# Redesigning a nanobody against O67189

The target is the protein with UniProt accession O67189.

Target sequence: METTIFQFQKTFFTKPPKERVFVLHGEEQYLIRTFLSKLKEKYGENYTVLWGDEISEEEFYTALSETSIFGGSKEKAVVIYNFGDFLKKLGRKKKEKERLIKVLRNVKSNYVFIVYDAKLQKQELSSEPLKSVASFGGIVVANRLSKERIKQLVLKKFKEKGINVENDALEYLLQLTGYNLMELKLEVEKLIDYASEKKILTLDEVKRVAFSVSENVNVFEFVDLLLLKDYEKALKVLDSLISFGIHPLQIMKILSSYALKLYTLKRLEEKGEDLNKAMESVGIKNNFLKMKFKSYLKANSKEDLKNLILSLQRIDAFSKLYFQDTVQLLRDFLTSRLEREVVKNTSHGG

Starting nanobody, numbered sequentially along the chain: QVQLQESGGGLVQPGGSLRLSCAASGFTFSSYWMSWVRQAPGEGREWVSSISDSGGSTYYADSVKGRFTIARDNVKNTLYLLMDSLKSDDTAVYYCAKEDYDWDFSGYFDHWGQGTQVTVSS

Predicted structure:
Amino acid sequence: METTIFQFQKTFFTKPPKERVFVLHGEEQYLIRTFLSKLKEKYGENYTVLWGDEISEEEFYTALSETSIFGGSKEKAVVIYNFGDFLKKLGRKKKEKERLIKVLRNVKSNYVFIVYDAKLQKQELSSEPLKSVASFGGIVVANRLSKERIKQLVLKKFKEKGINVENDALEYLLQLTGYNLMELKLEVEKLIDYASEKKILTLDEVKRVAFSVSENVNVFEFVDLLLLKDYEKALKVLDSLISFGIHPLQIMKILSSYALKLYTLKRLEEKGEDLNKAMESVGIKNNFLKMKFKSYLKANSKEDLKNLILSLQRIDAFSKLYFQDTVQLLRDFLTSRLEREVVKNTSHGG
Amino acid sequence: QVQLQESGGGLVQPGGSLRLSCAASGFTFSSYWMSWVRQAPGEGREWVSSISDSGGSTYYADSVKGRFTIARDNVKNTLYLLMDSLKSDDTAVYYCAKEDYDWDFSGYFDHWGQGTQVTVSS
Repeated sequence: METTIFQFQKTFFTKPPKERVFVLHGEEQYLIRTFLSKLKEKYGENYTVLWGDEISEEEFYTALSETSIFGGSKEKAVVIYNFGDFLKKLGRKKKEKERLIKVLRNVKSNYVFIVYDAKLQKQELSSEPLKSVASFGGIVVANRLSKERIKQLVLKKFKEKGINVENDALEYLLQLTGYNLMELKLEVEKLIDYASEKKILTLDEVKRVAFSVSENVNVFEFVDLLLLKDYEKALKVLDSLISFGIHPLQIMKILSSYALKLYTLKRLEEKGEDLNKAMESVGIKNNFLKMKFKSYLKANSKEDLKNLILSLQRIDAFSKLYFQDTVQLLRDFLTSRLEREVVKNTSHGG
Repeated sequence: QVQLQESGGGLVQPGGSLRLSCAASGFTFSSYWMSWVRQAPGEGREWVSSISDSGGSTYYADSVKGRFTIARDNVKNTLYLLMDSLKSDDTAVYYCAKEDYDWDFSGYFDHWGQGTQVTVSS
């Protein structure tokens, strides 16, 4: 069977299906974790975790086998992580895959959950052993929740506490967390505590109280500071991004994308285009992002943006042609911009 | 106060049809997922169908797929269940349920109606 994690949860804990082996995968990993937490609560001592990168074939098949010939054991929930690593240990031998499929097909008294930490591609699901699992067991997908559904949950949480959230504040919070449920839960709970007396949340208050460690939000914070010419803070955020393991090419990609969009907007403004329409033409439809881009346009001339684009192209070229460290090139760029600001302010004081 | 009132139940022959209604008040109906849940004599409650807040997504238990249709009217604050091709196994008290959920989106039913009896027998 193939189903969503929503539908699966509604049935498994009330009237479980006849199948005994399930593959859990998807983009919304929080929902998989929550399902497994409920599974652990239900099964208690009979909840067993196997790590495919650590167990032997014998241990794996023993854990999946039915209870003793004396019929003595309660059913178990067997949860398997890192199944791909287990498959690598088996190698490419047809006999070993056939044995694995036979064992999985013959699970009778236990439930087996093969847990993936990402959404599986069509090709992976069509390959053995998962192709066979789809026929005698089930494939359960945890797809990304719609932005609207996540927004409505956040509004519901504030409404339950009588808190009125301004629209810009809400949109900022959603963008800050990247609609990530774990981060949203933490930030919304903090904001509820903050607003417990006054019952109103403004954009400025959300900006002051909420923050995120999401890699995407941290990169956007760096880009924001750079485009608003706060090079000292941008350097600090850059160092934080690298320490969190953010790839410098990801930083370059986002910064270059923003710089190119801003340069395009400057050109469209010169041609007399309406700014809101122009922003939508380059993919900026969210009101919060529109306000941010208006700020970036105000802070940067067309020549500033052209020079930024050229500098980013040089950083990319030097990284590739001369094998120079992209992070150090970015630091050098920001330090140079900071030094120019200091010289400029000093020479005007005269 | 949340109030849910079911109607439309009755006695019907196998293969027949019924339309259940649920009038909702005391909450913003259009903001919540709604469900039908049934309870056969001597059994626990069984989830039958769910519908999203907008009505854009519908979900059905395997036992009723293709025979039952869930719908909602967010102007009239009314939930519906159209039941076709009824079988004796469908005999149960049918409850309208308001879903609530926390950050886990697992859903649970925080308010229930009084139920309406559906009996399928010759």

All structures and binding effects described here are computed predictions, not experimental findings.

## Ser50Tyr/Phe105Ile

The Ser50Tyr/Phe105Ile design has a predicted affinity just as poor as the starting nanobody's. It adds an aromatic ring to CDR2 and removes one from CDR3. Neither molecule can be placed reliably on the target, so there are no contacts to compare, and we keep the starting sequence.

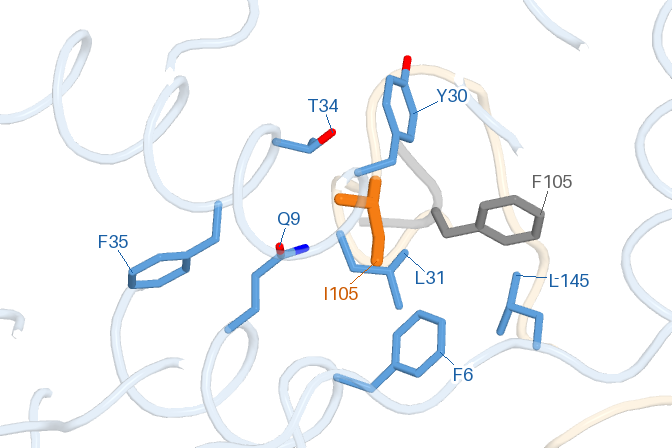
Phe105Ile, with the old side chain in gray, the new one in orange, and target residues including Phe6, Tyr30 and Leu31 in blue. Here and below, any dashes link polar atoms that lie close in one sampled model; the text goes by what most predictions agree on, which may be fewer bonds.

## Trp33Asp/Asp53Tyr

For Trp33Asp/Asp53Tyr, the prediction is better binding. The nanobody now settles into a defined position, where Asp33 in CDR1 forms a salt bridge with target Arg149 and Tyr53 in CDR2 rests against target Gln152. An acid plausibly suits this basic helix, though either substitution could be responsible. Both carry forward.

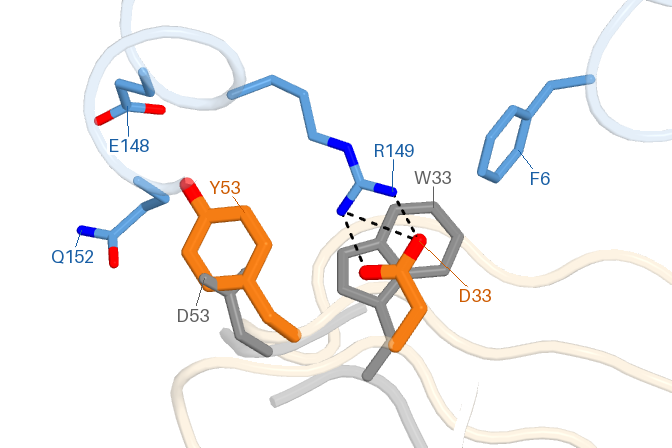
Trp33Asp/Asp53Tyr with target Phe6, Glu148, Arg149 and Gln152.

## Ser57His/Ser106Thr/Gly107Ala

Grafting Ser57His/Ser106Thr/Gly107Ala onto the best design so far loosens its predicted grip. Beforehand, Ser106 lies against target Lys38, while Ser57 and Gly107 have no stable partners. With all three enlarged, the binding position becomes uncertain, leaving no contacts to explain the loss. None is kept.

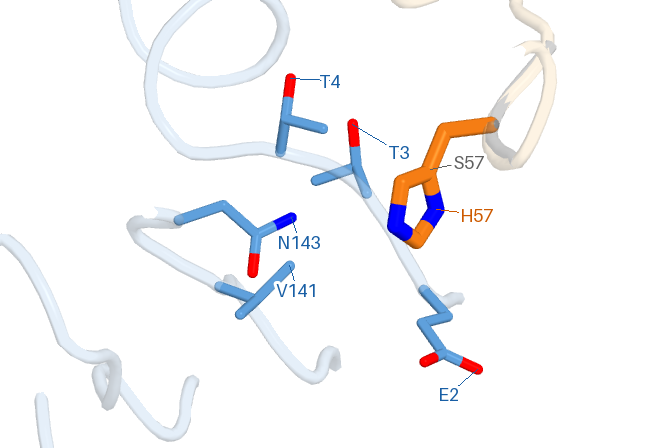
Ser57His near target Glu2, Thr4 and Val141, with the old binder overlaid on the new pose.

## Tyr53Asp/Ser57His

Swap in Tyr53Asp/Ser57His and the nanobody is expected to end up a weaker binder. The ring that leaned on target Gln152 is gone, and again no reliable placement emerges. His57 is common to this design and the previous one, which makes it a suspect without proving the case. The pair is dropped.

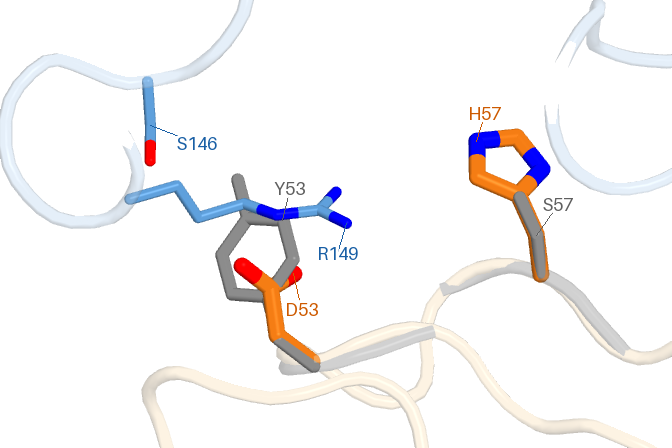
Tyr53Asp/Ser57His with target Ser146 and Arg149, the old binder laid onto the new pose.

## Tyr59Ala/Tyr101Ile/Asp104Ile

The Tyr59Ala/Tyr101Ile/Asp104Ile design is predicted to bind far less strongly. All three original residues touch the target: Tyr59 meets Gln7, Tyr101 covers Phe6 and Leu153, and Asp104 has a backbone hydrogen bond with Thr34. Removing two rings and a charge together may take away too much of the fit, as the nanobody no longer docks convincingly. The design is discarded.

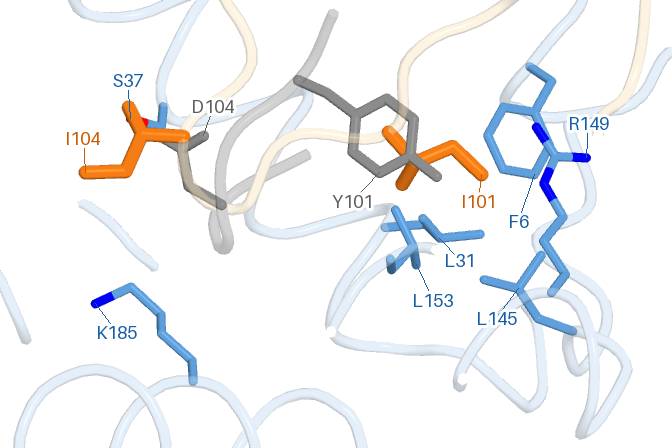
Tyr101Ile/Asp104Ile with target Phe6, Leu31, Leu153 and Lys185.

## Tyr53Asp/Ser57His/Ser106Asp

The computed affinity of Tyr53Asp/Ser57His/Ser106Asp, set against the best design so far, probably comes out behind. Asp106 turns a simple contact with target Lys38 into a salt bridge, and His57 reaches target Glu2 and Thr4. However, the nanobody shifts: position 53 loses its partner, Asp33 parts from target Arg149, and Trp47 and Ser50 leave target Lys10. These losses seem to outweigh the gains, and nothing carries forward.

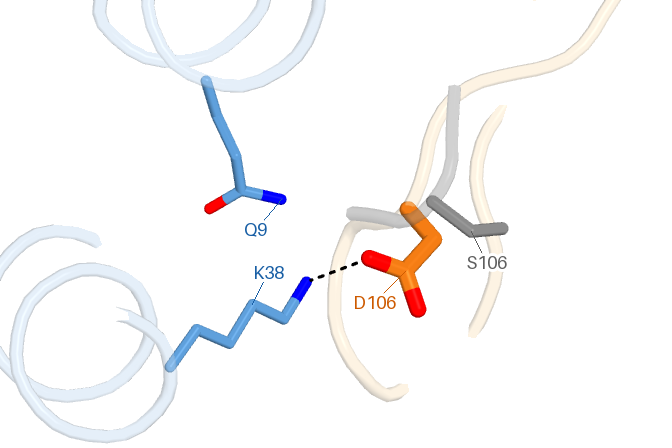
Ser106Asp beside target Gln9 and Lys38, with the old binder overlaid on the new pose.

## Ser50Tyr/Tyr101Phe/Gly107Ala

With Ser50Tyr/Tyr101Phe/Gly107Ala, predicted affinity is far higher than for the best design so far. Phe101 retains the contacts with target Phe6 and Leu153 and adds Leu145 and Arg149, suggesting that this largely hydrophobic patch prefers a ring without a hydroxyl. Ala107 meets target Phe6 and Lys10, where glycine made no lasting contact. Tyr50 trades serine's hydrogen bond to target Lys10 for packing against Thr4.

The nanobody also shifts, bringing its Ser31 and Tyr32 against target Ser146, Glu148 and Arg149. The credit belongs to the three substitutions as a group, and all are kept.

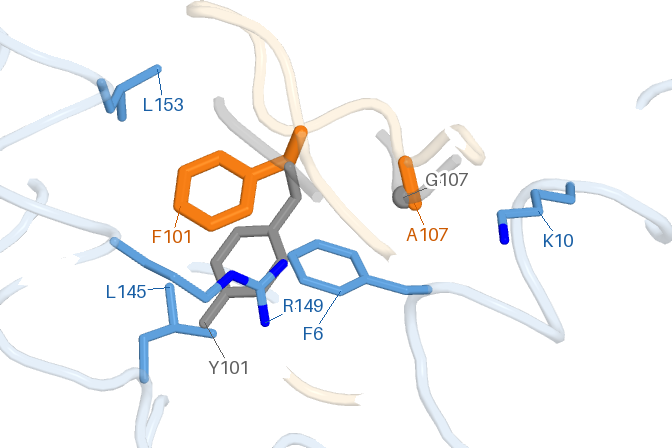
Tyr101Phe/Gly107Ala among target Phe6, Lys10, Leu145, Arg149 and Leu153, the old binder laid onto the new pose.

## Tyr53Trp/Phe101Glu/Tyr108Arg

For Tyr53Trp/Phe101Glu/Tyr108Arg, the prediction is worse binding. The nanobody moves, and position 53 switches from target Ser146 to Gln152. Glu101 gains a salt bridge with target Arg149 and a backbone hydrogen bond with Lys157, but gives up the ring's hydrophobic packing, likely a poor trade. Arg108 loses tyrosine's hydrogen bond to target Lys156, whose positive charge may repel it. We keep none of these.

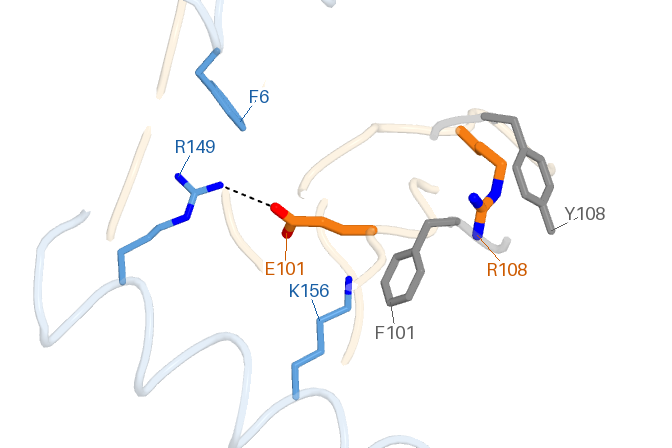
Phe101Glu/Tyr108Arg with target Phe6, Arg149 and Lys156, the old binder overlaid on the new pose.

## Tyr59Asn/Ser106Glu/Tyr108Gln

Adding Tyr59Asn/Ser106Glu/Tyr108Gln to the best design so far leaves its modelled grip about the same. Asn59 replaces broad packing on the target's strands with hydrogen bonds to Glu2 and Asn143 there. Glu106 forms a salt bridge with target Lys38 in place of a hydrogen bond. Meanwhile, Gln108 lets go of target Lys156, and Asp33 loses target Arg149. Gains and losses appear to cancel, so the design is set aside.

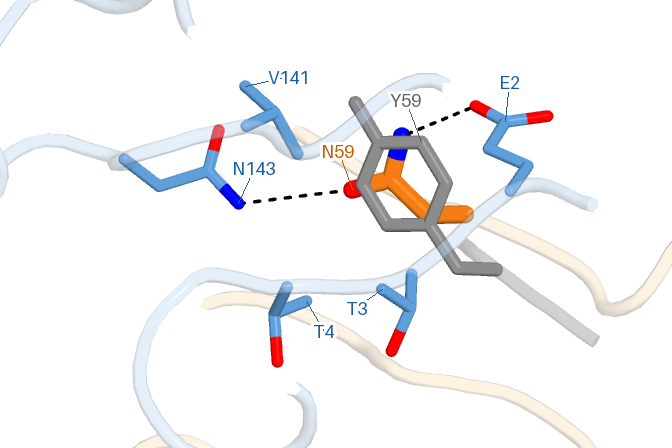
Tyr59Asn with target Glu2, Thr3, Thr4, Val141 and Asn143.

## Tyr53Asp/Lys98Arg/Ser106Thr

Swap in Tyr53Asp/Lys98Arg/Ser106Thr and the nanobody becomes a slightly stronger predicted binder. Asp53 hydrogen-bonds to target Ser146, where tyrosine only rested against it. Thr106 preserves the hydrogen bond to target Lys38, and position 98 has no consistent target contact before or after. Elsewhere, Asp100 takes over from Asp33 as the partner of target Arg149, and Ala107 gains a backbone hydrogen bond to target Gln9.

All three substitutions carry forward. Two appeared in earlier losing designs, so a failed combination need not rule out its members.

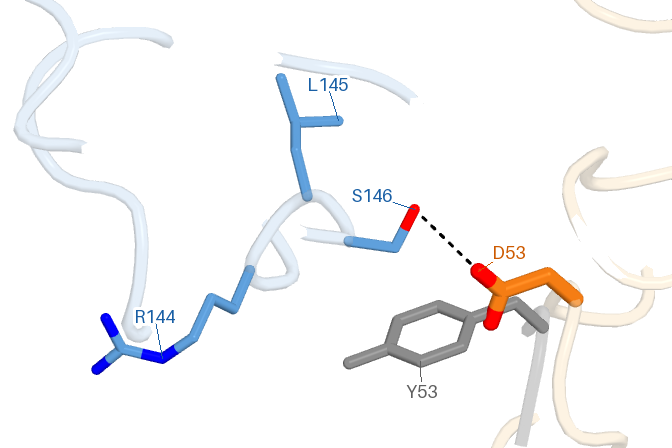
Tyr53Asp beside target Arg144, Leu145 and Ser146.

## Asp33Glu/Ser57Glu/Thr106Glu

The Asp33Glu/Ser57Glu/Thr106Glu design is expected to bind about as strongly as the best design so far. The glutamates make new salt bridges with target Arg149, Lys119 and Lys38, respectively, while Ala107 loses its bond to target Gln9. The cost of pulling charges out of water may offset their attraction. The set is not adopted.

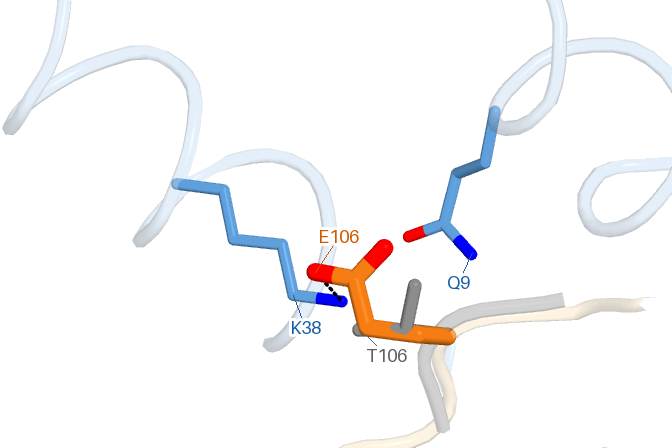
Thr106Glu with target Gln9 and Lys38.

## Asp33Glu/Ser57Tyr/Tyr108Glu

The predicted affinity of Asp33Glu/Ser57Tyr/Tyr108Glu comes out roughly even with the best design so far. Glu33 pairs with target Arg149, and Glu108 converts the hydrogen bond with target Lys156 into a salt bridge. Tyr57 spreads over target Glu2, Thr3, Thr4 and Val141, but the nanobody's Trp47, Tyr50 and Tyr59 each lose a contact. The new ring seems to compete for surface already covered, and we move on without these substitutions.

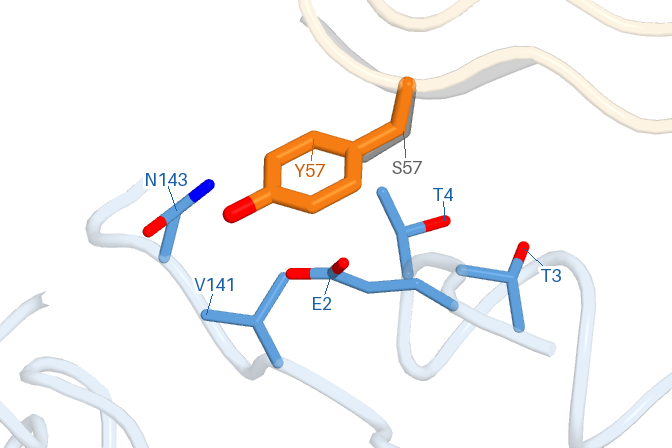
Ser57Tyr near target Glu2, Thr3, Thr4 and Val141, the old binder laid onto the new pose.

## Ser57Glu/Phe101Tyr

With Ser57Glu/Phe101Tyr, computed affinity is far lower than for the best design so far. Glu57 reaches target Lys119, but Tyr101 loses touch with target Phe6. Nearby backbone hydrogen bonds also disappear, from Asp104 to target Lys38 and from Phe105 to target Gln9 and Lys38.

Since Glu57 was tolerated in an earlier combination, the likelier cause is the hydroxyl at 101, which may fit the hydrophobic patch poorly and unsettle CDR3. The pair is rejected.

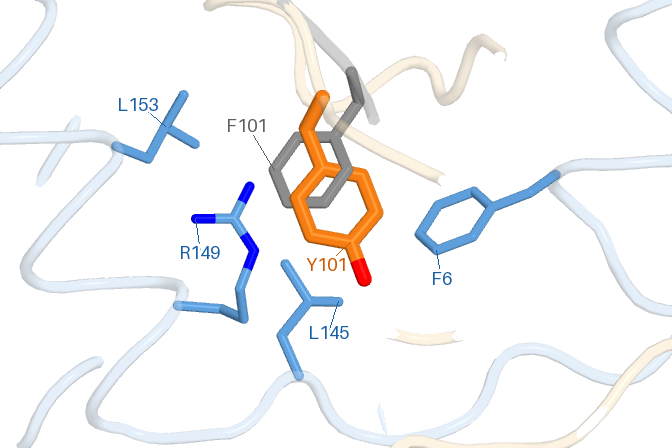
Phe101Tyr among target Phe6, Leu145, Arg149 and Leu153.

## Asp33Met/Ser57Glu/Asp100Glu

For Asp33Met/Ser57Glu/Asp100Glu, the prediction is better binding. Met33 replaces an acid that had lost its partner with a flexible, nonpolar chain against target Phe6. Where Ser57 only grazed target Asn143, Glu57 lies against it and forms a salt bridge with target Lys119. Glu100 maintains aspartate's bridges to target Arg149 and Lys156. Extra hydrophobic burial is a plausible contributor, although no design tests it alone. All three are kept.

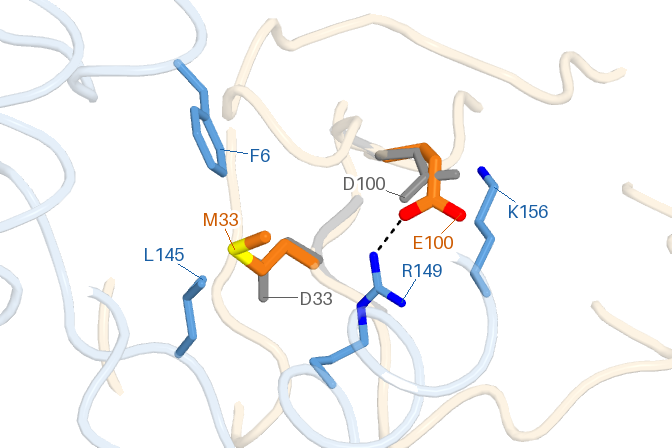
Asp33Met/Asp100Glu with target Phe6, Leu145, Arg149 and Lys156.

## What this target wants from a binder

The best design overall carries Trp33Met/Ser50Tyr/Ser57Glu/Lys98Arg/Asp100Glu/Tyr101Phe/Ser106Thr/Gly107Ala, with position 53 back at its original aspartate. It is predicted to bind far better than the starting nanobody.

Final sequence: QVQLQESGGGLVQPGGSLRLSCAASGFTFSSYMMSWVRQAPGEGREWVSYISDSGGETYYADSVKGRFTIARDNVKNTLYLLMDSLKSDDTAVYYCAREEFDWDFTAYFDHWGQGTQVTVSS

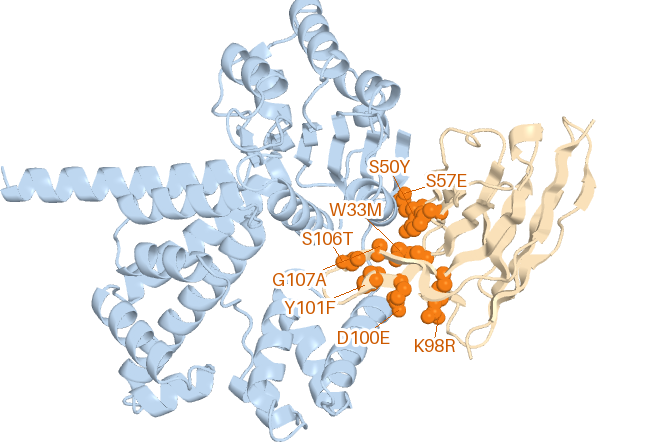
The final complex, with the target in pale blue, the binder in pale orange, and side chains that differ from the start as orange spheres.

The predictions favor a hydrophobic center built mainly from CDR3. The nanobody's Phe101, Phe105, small Ala107 and CDR1 residue Met33 gather around target Phe6, while Trp103 lies against target Leu153, Val154 and Val188. In CDR2, the rings of Tyr50 and Tyr59 cover the target's strand around Thr4.

Around that center, they favor acids facing the target's basic residues: Glu57 with Lys119, Glu99 with Lys10, Glu100 with Arg149 and Lys156, and Asp104 with Lys185. Polar side chains at binder positions 53, 106 and 108 hydrogen-bond to target Ser146, Lys38 and Lys156, and the latter two positions tolerate some variety.

The predictions argue against a hydroxyl or charge at binder position 101, and against trading aromatic packing in the center for a salt bridge. Histidine at 57 appears only in losing combinations. Extra salt bridges often bring no predicted gain, so a new contact is best judged alongside whatever it displaces.